The surface this nanobody covers on its target, a bacterial YdhG-like domain-containing protein, is made mostly of strands and two stretches of loop. The strands offer several hydrophobic side chains, while each loop presents a tyrosine alongside charged residues. All the structures and effects on binding described here are computed predictions, not laboratory measurements.

The target sequence: MAASVFEDKATMPDDKMLAKALGKSNRLWQEIKKHLKAEYGELIEEWKFYGQKSGWILKTLLKKRNLFFFIPLKGSFHVSFVFGEKAVAAVEKSGLPKELITELKNARKYAEGRGLRIDVKNSADLEHIKKLVGIKVNN

The starting nanobody: EVQLVESGGGLVQPGGSLTLSCAASGFDFDLFSMAWYRQAPGKKRELVAFISTSGNTEYMDSVKGRFTISRDNAKNSVYLQMNSLRAEDTAVYYCAAIIFDGSIDSWGQGTLVTVSS

Co-folded model of the target and the binder:
Amino acid sequence: MAASVFEDKATMPDDKMLAKALGKSNRLWQEIKKHLKAEYGELIEEWKFYGQKSGWILKTLLKKRNLFFFIPLKGSFHVSFVFGEKAVAAVEKSGLPKELITELKNARKYAEGRGLRIDVKNSADLEHIKKLVGIKVNN
Amino acid sequence: EVQLVESGGGLVQPGGSLTLSCAASGFDFDLFSMAWYRQAPGKKRELVAFISTSGNTEYMDSVKGRFTISRDNAKNSVYLQMNSLRAEDTAVYYCAAIIFDGSIDSWGQGTLVTVSS
Repeated sequence: MAASVFEDKATMPDDKMLAKALGKSNRLWQEIKKHLKAEYGELIEEWKFYGQKSGWILKTLLKKRNLFFFIPLKGSFHVSFVFGEKAVAAVEKSGLPKELITELKNARKYAEGRGLRIDVKNSADLEHIKKLVGIKVNN
Repeated sequence: EVQLVESGGGLVQPGGSLTLSCAASGFDFDLFSMAWYRQAPGKKRELVAFISTSGNTEYMDSVKGRFTISRDNAKNSVYLQMNSLRAEDTAVYYCAAIIFDGSIDSWGQGTLVTVSS
């Protein structure tokens, strides 16, 4: 499992640290943020330290609802969702790549739902993220 | 340093009860779901009970009605109350800290529960 590039509990990430760690991928991260602000208004972002193995992860909320998590890596990042059963059903009908749908359906189901982690490398991945956020917001 | 330390294991007769405790340190406990797993000799480690950050619980079928998981965020602790114990409950019990996506961040070292006449 890929862990956050930010491993030091004593040092919460800031925008300068983030941009340095992401490098060229920072553009994709900022494009996601820009899209979400335009579509859903002001989102709440909270850096949380999830232990020594996971590190600092950015939790993104619409009001009080957890939407998804940004997981910064060196030169890249992941976006992670947890979907309840209504949202899983919507993902199945969404037209997203079969591999993503299969991964979600095969993910372990637990009290909070099923997890899905997206490696964001390019513009096609951004389009998947936008669709998945829409599904999360509406379900 | 993330640490999960289990306690409360021991030898108990069938029909008896035990309370397992897991003390957590080195991380923000409120952010983690917690679980108890167990591993009997020669078997795979299996999920016994789960408690989410909001207090939602799940149990394996064979322990429903007999075991209760709870958490105390003020004490950074999770508990497993085990009642009506059976020989098949004999195992090493492990506490696990679970991050937001369901993956396991950390394991404890385990505490042995033996149910024997």

Numbering runs sequentially along each chain and follows no antibody scheme. At the start, the binder's CDR1 loop rests on target Y50, CDR2 meets target Y110 and A111, and CDR3 reaches across the strands, where binder D101 forms a salt bridge with target R117.

How is binding affected by D105->H, in CDR3?

Result: Hardly at all, by prediction, so the starting design stays. Both side chains hydrogen-bond to target S54, and a backbone hydrogen bond to target K53 persists. Histidine adds packing against K53, and binder I99 picks up target Y50, to no evident benefit. The negative charge seems dispensable here.

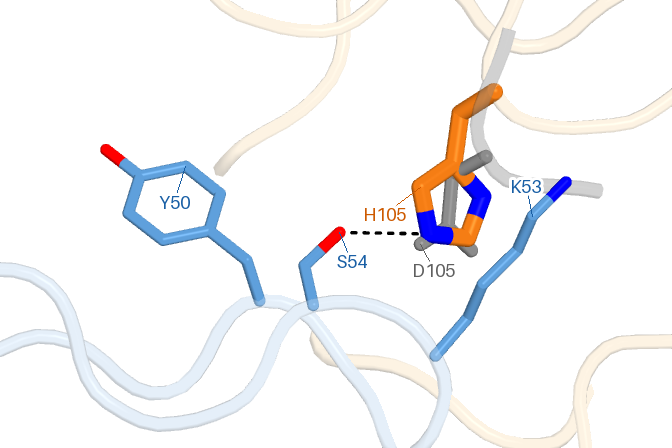
D105->H is shown with the old side chain in gray, the new one in orange and target Y50, K53 and S54 in blue. Here and below, any dashes link polar atoms that lie close in one sampled model; only those that persist from model to model count as bonds in the text.

Is the S52->R variant predicted to be the better binder?

Result: No, it is predicted to be worse. This CDR2 serine only grazes target E112. Arginine might seem a natural partner for that glutamate, but the variant cannot be placed reliably on the target, so no contacts explain the loss.

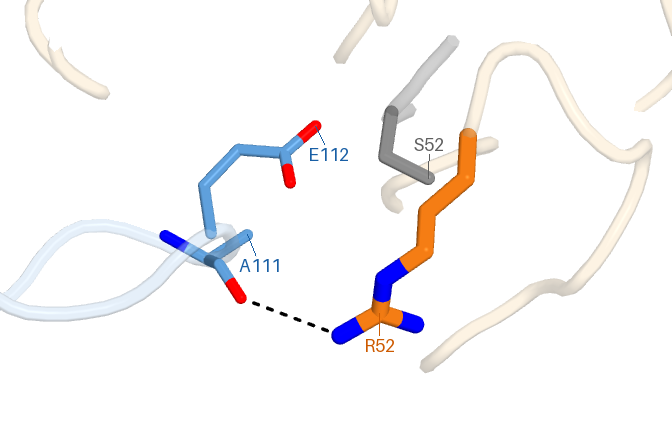
S52->R is shown with target A111 and E112.

What is your view: does S103->R make the binder stick better?

Result: Yes, predicted binding improves greatly, and the mutation is kept. Serine at this CDR3 position merely brushes target M1 and R108. Arginine lies against target R117, and binder D101 gains a hydrogen bond to target S80. Two nearby positive charges look unfavorable, but arginines can stack, and the neighboring D101 may offset their repulsion.

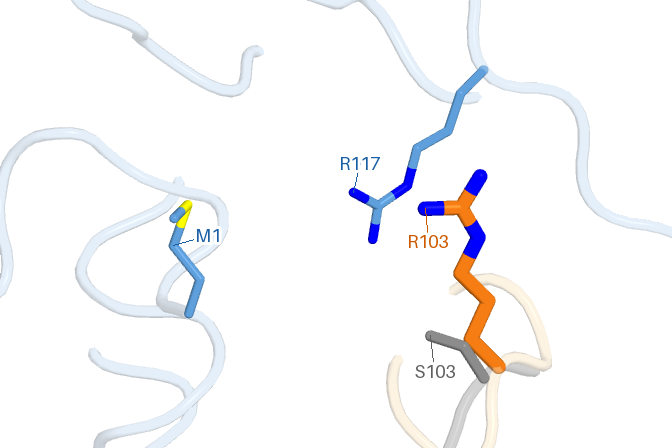
S103->R is shown with target M1 and R117.

Can you work out whether G102->L gives the target a stronger partner than the best design so far?

Result: Yes, a stronger one is predicted, and leucine is carried forward. Glycine offers a backbone hydrogen bond to target Y110. Leucine instead nestles among target V82, Y110, E112, G113 and R114, probably filling space that glycine leaves empty. Target Y110 also gains a hydrogen bond from binder Y37 and packing from binder L47 and I98.

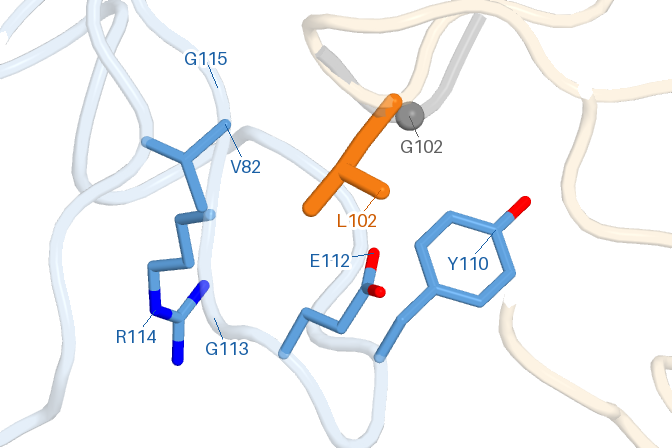
G102->L is shown with target V82, Y110 and E112 through G115.

Would the I99->W variant bind less well than the best design so far?

Result: Yes, far less well in the prediction. This CDR3 isoleucine only skims target S54 and R117, and tryptophan finds no lasting contact. So little contact hardly explains so large a loss; perhaps the bulky ring disturbs the loop's shape.

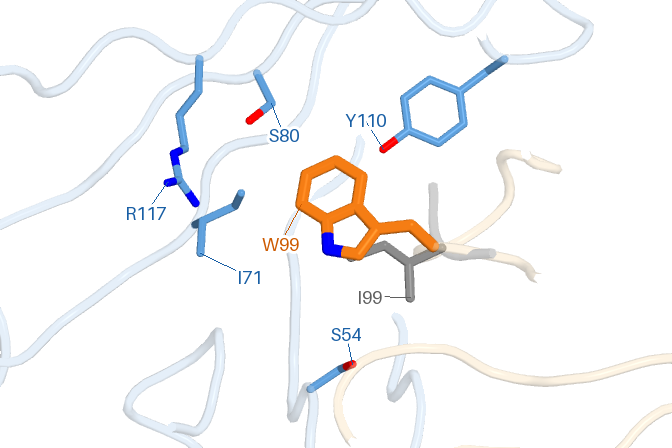
I99->W is shown with target S54, I71, S80, Y110 and R117.

What does L31->Y, in CDR1, do to binding?

Result: It weakens predicted binding. Leucine rests against target Y50, whereas tyrosine meets target M1 and K53, with the nanobody sitting differently. The larger, more polar side chain may not fit where leucine does.

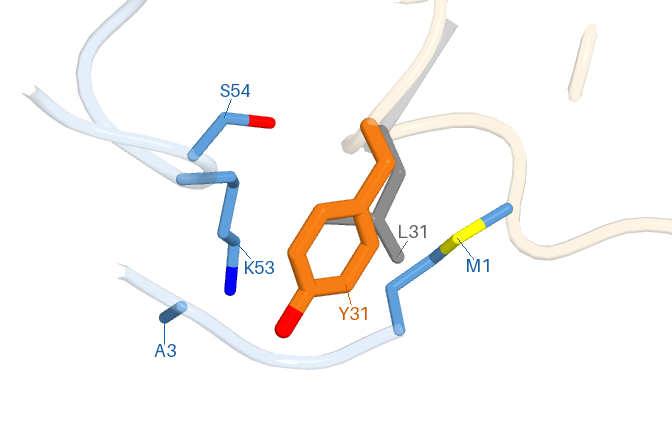
L31->Y is shown with target M1, A3, K53 and S54, the old binder overlaid on the new pose.

Should we expect the F100->P variant to be the better binder?

Result: No, it is predicted to be far worse. From CDR3, phenylalanine sits in a hydrophobic patch formed by target Y50, I57, F69 and I71. With proline the binder shifts, putting this position against target V82, Y110 and E112. Binder L31 and I99 gain contacts, but Y37, L47 and F50 all lose their hold on target Y110. Both the missing ring and proline's constrained backbone may contribute.

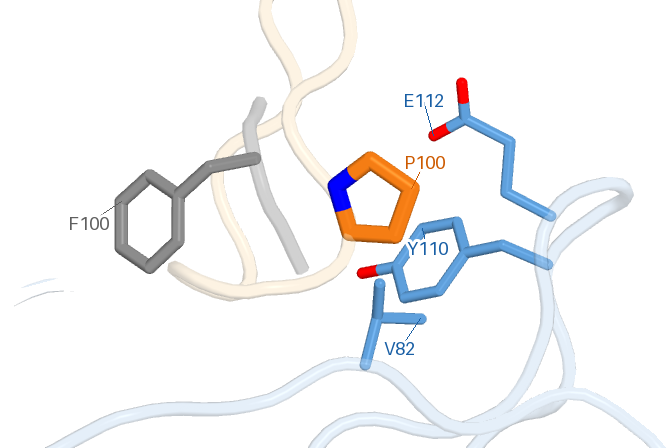
F100->P is shown with target V82, Y110 and E112, the old binder overlaid on the new pose.

Would you say that F32->A helps the binder stick?

Result: No, it makes computed binding much worse. This CDR1 phenylalanine lies against target Y50, while alanine keeps no stable contact. A methyl group is presumably too small to replace the packing of one aromatic residue on another.

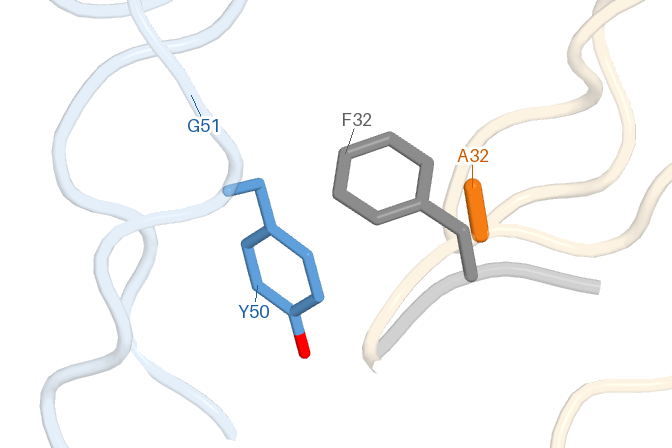
F32->A is shown with target Y50 and G51.

Does F50->I, in the binder's CDR2, give the target a stronger partner?

Result: No, a weaker one is expected. Phenylalanine spans target Y110, A111 and E112, but isoleucine reaches only Y110. Although binder I99 gains contact with target Y50, the loss suggests that a broad, flat ring covers this loop better than a branched side chain.

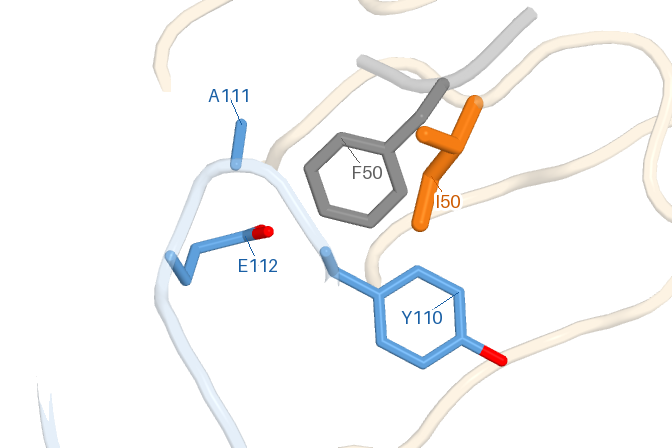
F50->I is shown with target Y110, A111 and E112.

Would the L31->N variant hold the target less well than the best design so far?

Result: Yes, its predicted binding is far poorer. Leucine contacts target Y50, while the asparagine variant has no dependable placement to inspect. Since asparagine is similar in size but polar, and tyrosine also loses ground, a moderately sized hydrophobic residue seems preferred.

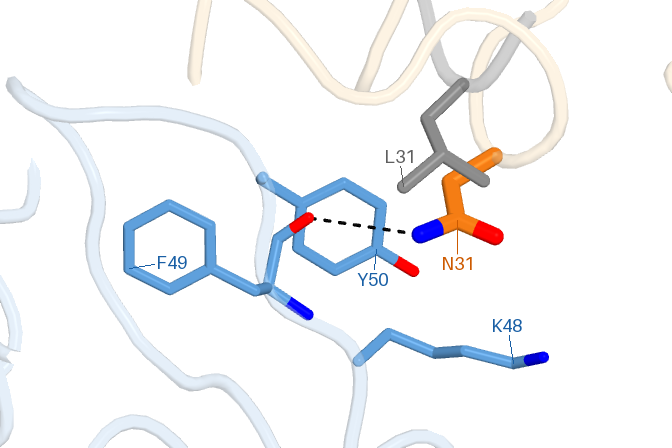
L31->N is shown with target K48, F49 and Y50.

How does binding respond to S54->G, in the binder's CDR2?

Result: It is essentially unchanged in the prediction, and serine stays. Neither residue makes a persistent contact with the target, so there is probably little to gain or lose.

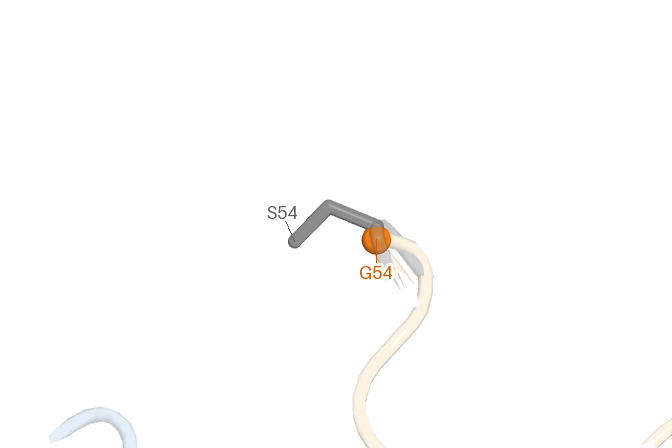
S54->G is shown with no target residue close enough to draw.

Is the E58->Q variant predicted to outdo the best design so far?

Result: Yes, it is predicted to bind better, and the mutation is kept. This CDR2 glutamate touches target A111 and hydrogen-bonds to its backbone. Glutamine bonds to the backbones of both target K109 and A111, and leans on Y110. Its amide can donate as well as accept hydrogen bonds, which likely suits this exposed backbone.

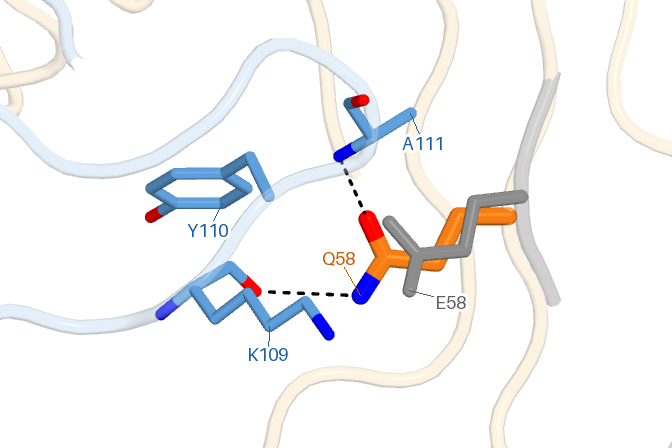
E58->Q is shown with target K109, Y110 and A111.

Do you think L102->F tightens the binder's grip?

Result: No, predicted binding falls sharply. Phenylalanine retains leucine's contacts with target V82 and Y110 but gives up E112, G113 and R114. Binder D105 and S106 also lose hydrogen bonds to target K53, suggesting that the rigid ring fits poorly and unsettles CDR3.

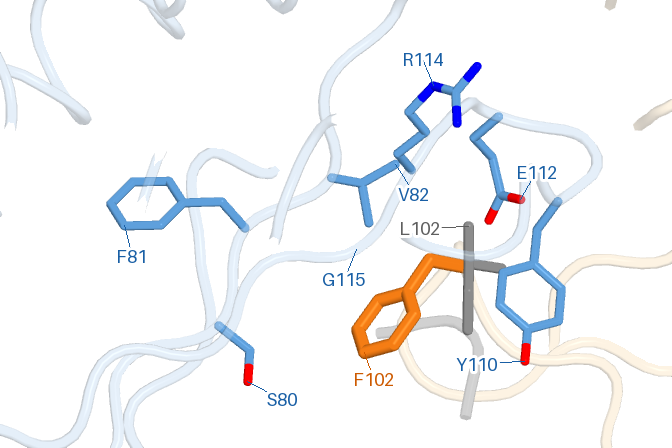
L102->F is shown with target residues including V82, Y110, E112 and R114.

Can you tell whether Q58->Y offers the target a stronger partner?

Result: It offers a far weaker one, as modelled. Glutamine's hydrogen bonds to the backbones of target K109 and A111 disappear, along with its packing on Y110, and tyrosine just grazes A111. The ring apparently cannot put a polar group where that backbone needs it.

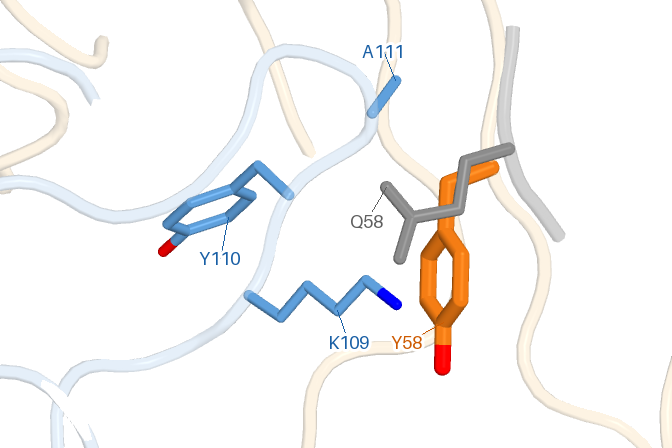
Q58->Y is shown with target K109, Y110 and A111.

Would the R103->S variant bind less well than the best design so far?

Result: Yes, far less well by prediction. Arginine's contact with target R117 gives way to a glancing touch on target M1. Binder I99, D101 and L102 gain packing, but Y37 loses its hydrogen bonds to target R108 and Y110, and binder L47 leaves Y110. Arginine may therefore help seat the wider interface.

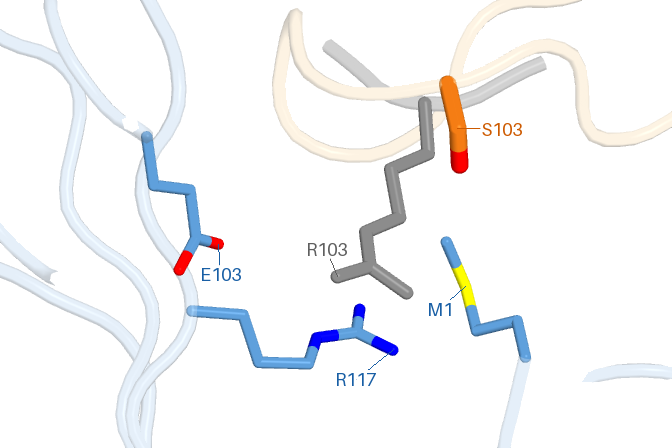
R103->S is shown with target M1, E103 and R117.

The best design overall carries G102->L + S103->R + E58->Q. It is predicted to bind far better than the start, with a confidently modelled interface.

Its sequence: EVQLVESGGGLVQPGGSLTLSCAASGFDFDLFSMAWYRQAPGKKRELVAFISTSGNTQYMDSVKGRFTISRDNAKNSVYLQMNSLRAEDTAVYYCAAIIFDLRIDSWGQGTLVTVSS

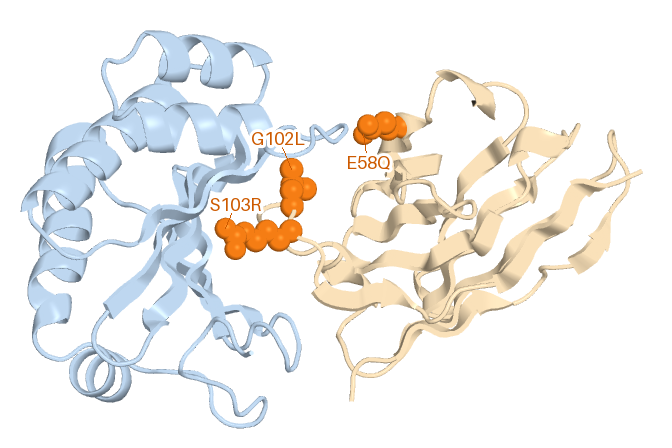
The final complex is shown with the target in pale blue, the binder in pale orange and the side chains that differ from the start as orange spheres.

What, then, does this target want from a binder? Around target Y50, the predictions favor leucine at binder position 31 and phenylalanines at 32 and 100, the last also covering the hydrophobic strands. Around target Y110, they favor an aromatic ring at binder position 50, a backbone-bonding amide at 58 and leucine at 102, supported by framework Y37 and L47. At target R117, they favor binder R103 alongside the salt bridge from D101.

They disfavor larger aromatics at binder positions 31, 58, 99 and 102, smaller replacements at 32, 50 and 103, asparagine at 31, proline at 100 and arginine at 52, while the mutations tried at 54 and 105 make little difference. Added bulk appears to help only where its shape and chemistry match the target surface.